Designing a minibinder for a Streptomyces PucR helix-turn-helix domain

The surface covered by this binder ran from a histidine-bearing loop, along a helix presenting a tyrosine and several charged side chains, to the start of another helix. It belonged to a PucR C-terminal helix-turn-helix domain-containing protein from an unclassified Streptomyces. All structures and binding outcomes here were computed by a predictive model, and none was measured.

Target sequence: MALLLAGAPADVRDVYRTTVLGPLPGAGRGSGAMLLETLEVFLAHDCSWTRTAEALHIHVNTVHYRVERIEVLTGRDLSRPDGRVDLRAALLCR

Starting binder, 63 residues: MKEFFKSLYEIAKPIVKKDKLKYLENLYQDAIDEVDDGEMDPKGFAFYKKELVNFIEEGLRNQ

Here is the predicted structure of the unmutated complex.
């Protein structure tokens, strides 16, 4: 998936990114940027709650809160492999 | 409601252990950002209030 999207035209990647990430991407340091960073770190640490919390210097309760927000906003379930694959691919299309 | 979160933060800051200050600051900044972006709802308000109060309670226990 990720390699195929990396080779796609920029407009195809932009549509996929927008469709999957939806309202998460925000310019600057607002709450959308916070959720996006959390998503990137969560996926990078193999969806480990504890490692994500440590990397971001937040409590694990905050990671749970942010992941719930991400799932609501994107419509993707991060507890399932297909949701994680979709979100990983969308992050590569940024 | 930013004033409410600021009040809790100011109570917590002087009594939280040094190694927890980064966590407290990040929590507070998250709450402020969510208010500023118009994204704070009742669930989020309750979450941030509870977590800031937890910092205060922990700080008081360590006195």
């Amino acid at each position: 998936m990720a390699l195929l999207l990396a080779g796609a035209p920029a407009d195809v990647r932009d549509v996929y990114r927008t469709t999957v990430l939806g309202p998460l991407p925000g310019a600057g340091r607002g709450s959308g940027a916070m959720l996006l960073e959390t998503l990137e770190v969560f996926l990078a640490h193999d969806c480990s709650w504890t490692r994500t919390a440590e990397a971001l210097h937040i409590h694990v309760n905050t990671v749970h809160y942010r992941v719930e927000r991400i799932e609501v906003l994107t419509g993707r379930d991060l507890s399932r492999p297909d949701g994680r694959v979709d979100l990983r691919a969308a992050l590569l299309c940024r | 409601m930013k004033e409410f979160f600021k009040s809790l933060y100011e109570i917590a800051k002087p009594i939280v252990k040094k190694d927890k200050l980064k966590y407290l600051e990040n929590l507070y900044q998250d709450a402020i950002d969510e208010v500023d972006d118009g994204e704070m709802d009742p669930k989020g308000f309750a979450f941030y209030k509870k977590e800031l109060v937890n910092f205060i309670e922990e700080g008081l226990r360590n006195q």

From the binder's second helix, K22, Y23 and N26 met target residues L56 to H59, while binder D30, E34 and D37 reached target S31, M34, Y65, R66 and R69. Binder E39, in a loop, paired with target R69. From the binder's third helix, K43, F47, Y48 and F55 covered a strip between target H59 and E68. Each step was made on, and compared with, the best design up to that point, called the working design.

1. E34->F was predicted to stabilize the complex greatly. The glutamate, in the binder's second helix, had hydrogen-bonded to and rested against target Y65 and formed a salt bridge with target R69. Phenylalanine gave up those polar bonds but nestled among target S31, M34, L35, Y65 and R69, suggesting that this patch suited a broad hydrophobic ring better than a charge. Binder D33 also gained contact with target S31, and binder E39 added a backbone hydrogen bond with target R69. The mutation entered the working design.

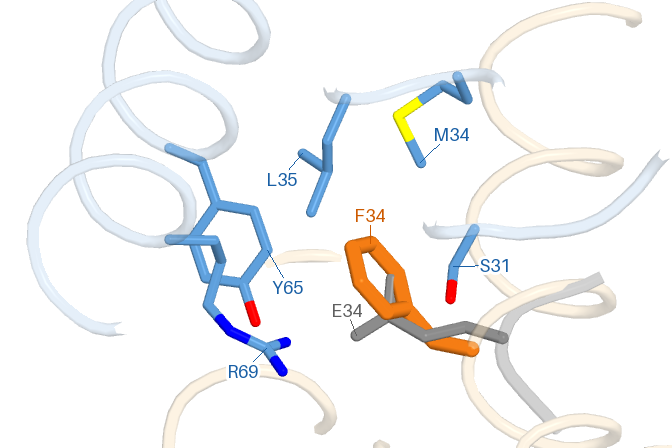
E34->F with target S31, M34, L35, Y65 and R69, showing the old side chain in gray, the new one in orange and target residues in blue. In every panel, a dashed line is a polar contact in that particular model; the text goes by what most predictions agree on, which may be fewer bonds.

2. G44->F, in the third helix, was predicted to impair binding severely. The glycine had only grazed target Y65, and with phenylalanine the binder could not be placed reliably. Glycine has no side chain, so its faint contact may have reflected a close approach with no room for a ring. G44 stayed in the binder.

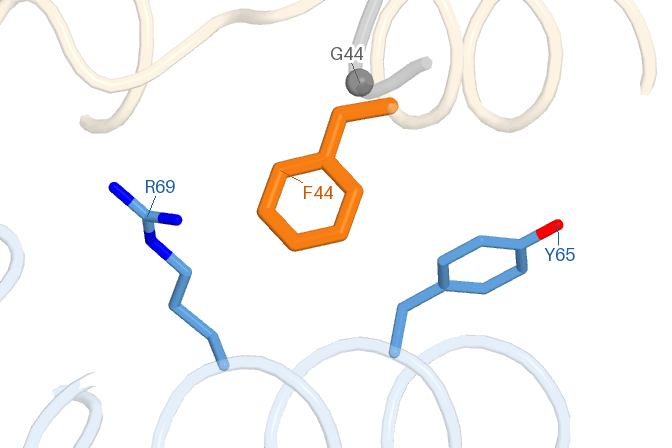
G44->F beside target Y65 and R69.

3. K43->L was predicted to destabilize the complex. The lysine had reached from the third helix to form a salt bridge with target E68, whereas leucine found no lasting contact. A shorter, uncharged side chain could not replace that pairing, which probably explained the loss. The working design kept its lysine.

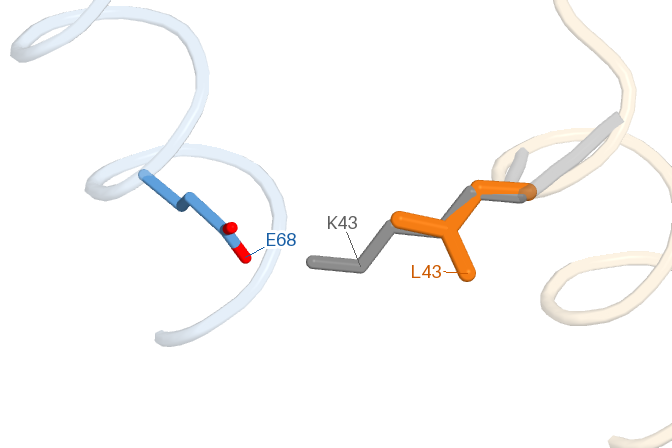
K43->L shown with target E68.

4. With D30->Y, predicted binding was strongly impaired. The aspartate in the second helix had lain against target M34 and formed a salt bridge with target R66. The tyrosine variant gave no dependable bound arrangement, so its contacts could not be read, but crowding by the large ring was a plausible cause. It was discarded.

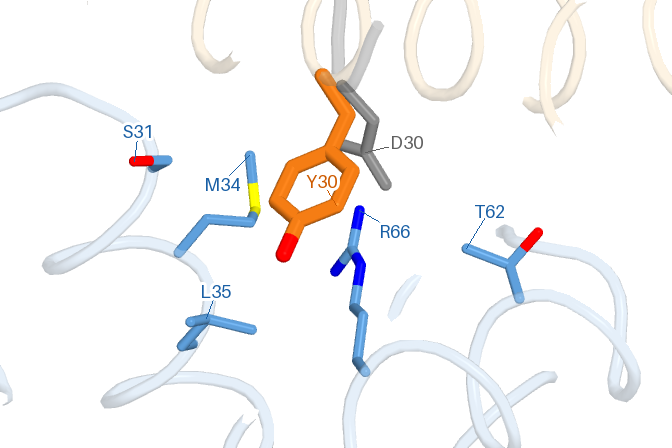
D30->Y among target S31, M34, L35, T62 and R66.

5. D30->G was predicted to improve binding. Glycine lost the salt bridge to target R66 and only brushed target M34, so the contacts alone did not explain the gain. Taken with the tyrosine result, it suggested a tight spot where even aspartate cost more, in crowding or in shedding its bound water, than its charge pairing returned. The working design now carried E34->F + D30->G.

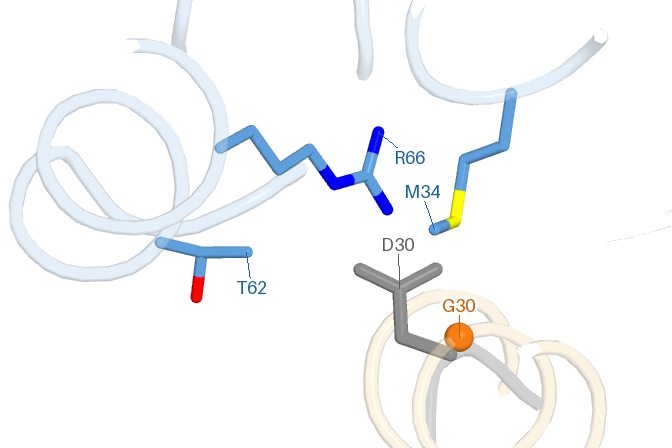
D30->G with target M34, T62 and R66.

6. G44->I was predicted to destabilize the complex badly. Where glycine had lightly touched target Y65, isoleucine left the binder without a convincing position on the target. Since this branched aliphatic side chain fared as phenylalanine had, the likely trouble was added bulk in general. The mutation was dropped.

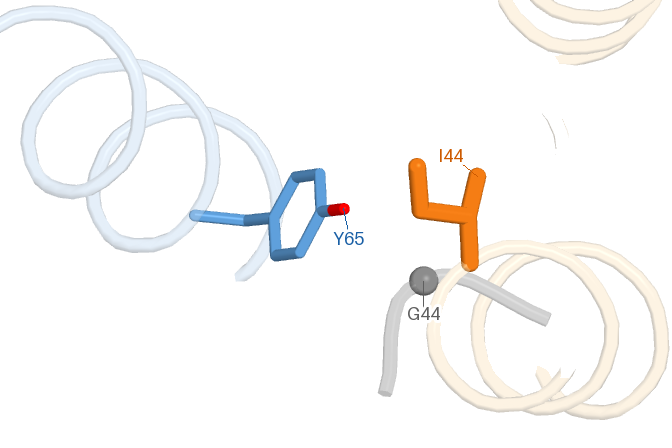
G44->I next to target Y65.

7. For N26->L, the prediction was a large impairment of binding. The asparagine, in the second helix, had hydrogen-bonded to the backbone of target L56 and H57, and the leucine variant's placement was uncertain. Leucine is similar in size but its side chain cannot form hydrogen bonds, so it probably left those backbone groups without a partner. Asparagine was retained.

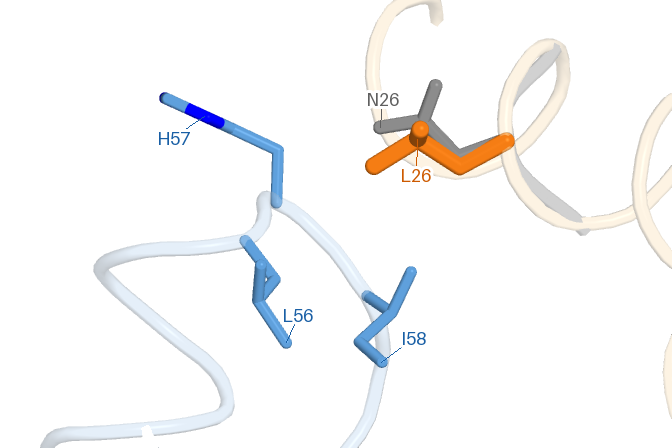
N26->L overlaid on the earlier design's pose, with target L56, H57 and I58.

8. D37->N was predicted to destabilize the complex sharply. At the end of the binder's second helix, aspartate had hydrogen-bonded to both the side chain and the backbone of target S31. Asparagine still touched and bonded to that serine but lost the backbone bond. Target S31 lay at the start of a helix, where exposed backbone NH groups often favor a negative charge, so a neutral amide was probably a poor substitute. The aspartate stayed.

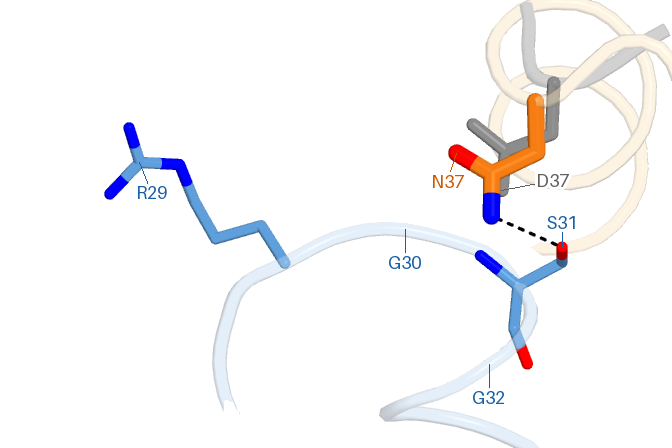
D37->N near target R29, G30, S31 and G32.

9. G44->Y heavily impaired predicted binding. The glycine's glancing contact with target Y65 gave way to a complex too uncertain to interpret. A hydroxyl on the ring apparently did nothing to relieve the crowding suspected with phenylalanine, and the working design was unchanged.

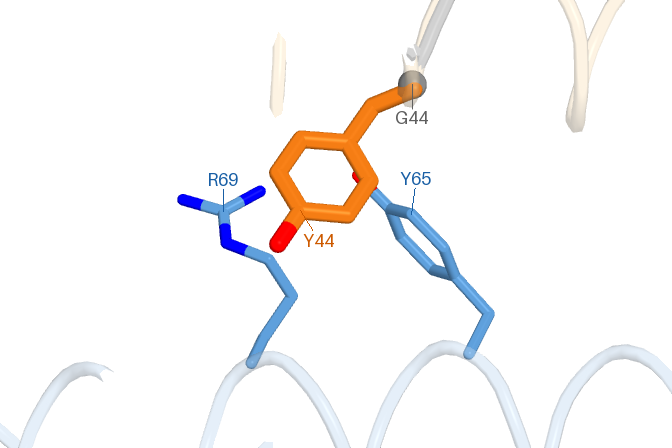
G44->Y superimposed on the earlier design's pose, beside target Y65 and R69.

10. G44->W was predicted to destabilize the complex greatly and was set aside. With the largest side chain replacing the glycine next to target Y65, no trustworthy binding geometry emerged. Phenylalanine, isoleucine, tyrosine and tryptophan all pointed to a lack of space here, although none of them showed whether a small residue such as alanine would fit.

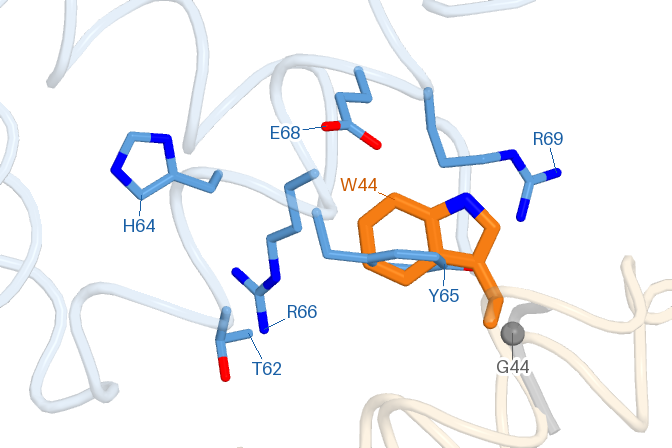
G44->W placed on the earlier design's pose, with target T62, H64, Y65, R66, E68 and R69.

11. Y23->N brought a major predicted impairment of binding. From the second helix, the tyrosine had spread across target H57, I58 and H59, while asparagine reached only H57. This target loop seemed to need a wide surface to lie against, which an aromatic ring supplied and a short polar side chain did not. Tyrosine remained in the working design.

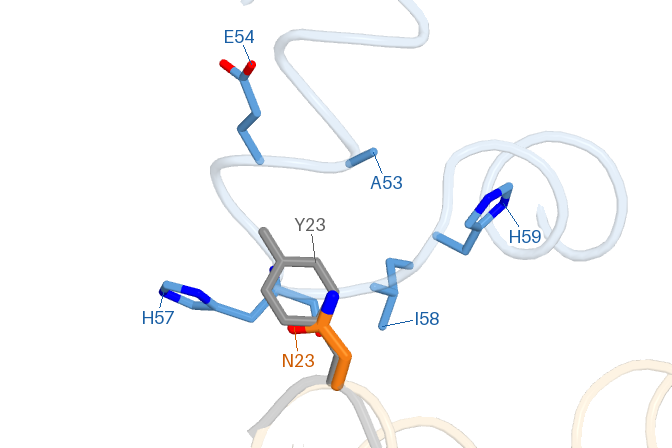
Y23->N with target A53, E54, H57, I58 and H59.

12. D37->Y was predicted to make the complex much less stable. The aspartate's hydrogen bonds to target S31 had no clear replacement, because the variant could not be positioned with confidence. As with asparagine, losing the compact carboxylate at the start of the target helix was a likely cause, perhaps compounded here by bulk. The mutation was not kept.

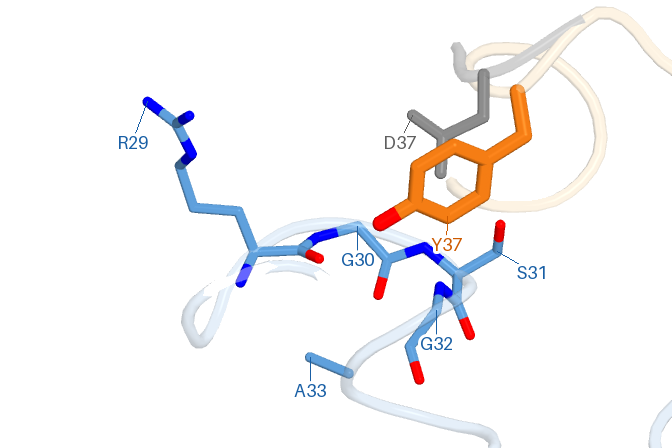
D37->Y overlaid on the earlier design's pose, alongside target R29, G30, S31, G32 and A33.

13. F34->I was predicted to impair binding. Isoleucine still met target S31 and M34 but no longer reached target L35, Y65 or R69, and the backbone hydrogen bond between binder E39 and target R69 disappeared. Hydrophobic character alone appeared insufficient without the ring's reach to both target helices. Phenylalanine stayed.

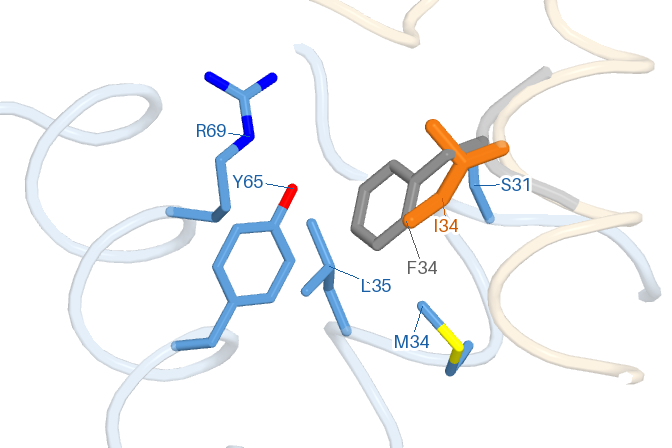
F34->I amid target S31, M34, L35, Y65 and R69.

14. D33->S left predicted binding essentially unchanged. In the working design, this second-helix aspartate leaned on target G30 and S31, and serine kept only the S31 contact. The aspartate had formed no salt bridge or hydrogen bond with the target, which may be why its charge was dispensable. With no advantage, serine was not adopted.

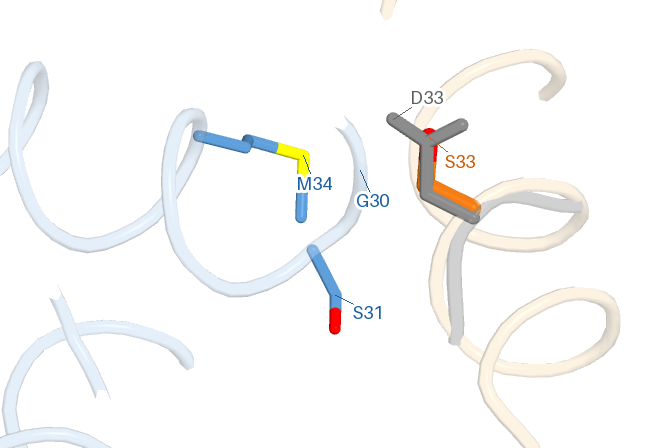
D33->S beside target G30, S31 and M34.

15. F34->V was predicted to destabilize the complex severely. Of the target residues around the ring, valine touched only S31, and binder E39 again lost its backbone hydrogen bond with target R69. From phenylalanine to isoleucine to valine, contacts and predicted binding declined together, supporting the idea that this site needed filling. The working design held on to phenylalanine.

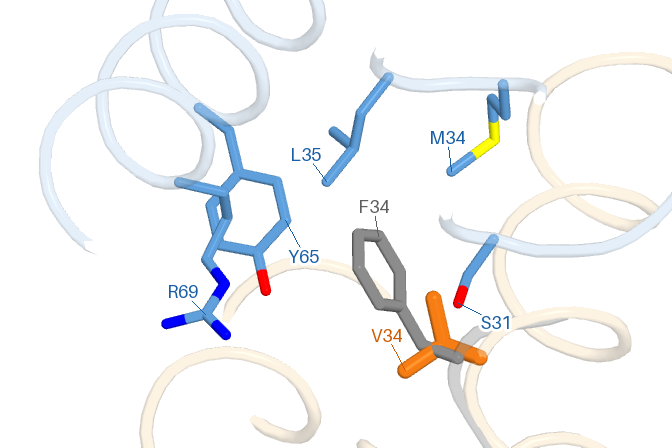
F34->V with target S31, M34, L35, Y65 and R69.

16. D33->T made no appreciable difference to the predicted stability of the complex. Threonine preserved the aspartate's contacts with target G30 and S31 and added target M34, while binder D37 came to touch target G30. The extra contacts brought no evident benefit, consistent with a position tolerant of small polar residues. The mutation was not carried forward.

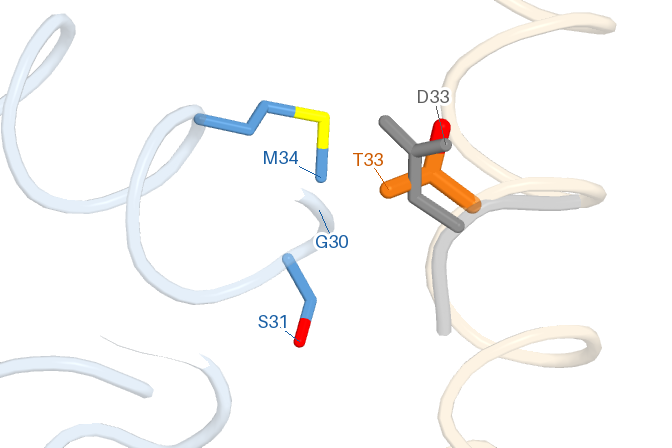
D33->T near target G30, S31 and M34.

The best design overall was the one from step 5, E34->F + D30->G. It was predicted to bind far better than the starting binder, with moderate confidence in the modelled interface.

Final binder: MKEFFKSLYEIAKPIVKKDKLKYLENLYQGAIDFVDDGEMDPKGFAFYKKELVNFIEEGLRNQ

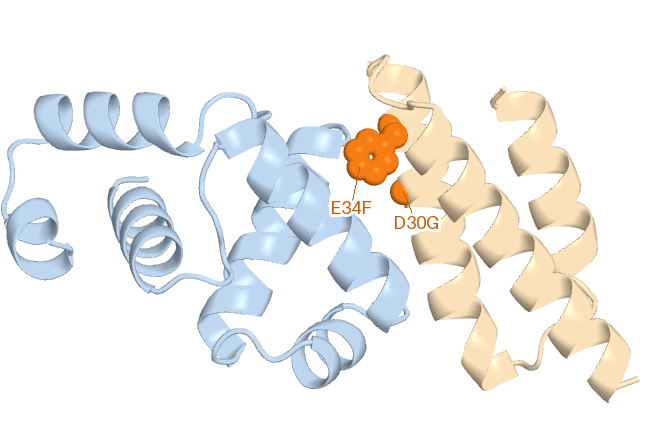
The whole final complex, with the target in pale blue, the binder in pale orange and the side chains that differ from the start as orange spheres.

Against this target, the predictions favored a large aromatic side chain at binder position 34, spanning target S31, M34, L35, Y65 and R69, and another at binder position 23 across the target's H57 to H59 loop. They also favored specific polar partners: binder N26 for the backbone of target L56 and H57, binder D37 for target S31, and binder K43 for target E68. Binder K22, E39, F47, Y48 and F55 completed the modelled interface but were never varied, and binder position 33 accepted aspartate, serine or threonine about equally.

Glycine was the best of the residues tried at binder positions 30 and 44, probably because it left room for the target near M34 and Y65. The changes to avoid, by these predictions, were adding bulk at either glycine, shrinking the rings at binder positions 23 and 34, and removing the hydrogen-bonding or charged groups at binder positions 26, 37 and 43, even by a swap as modest as aspartate to asparagine.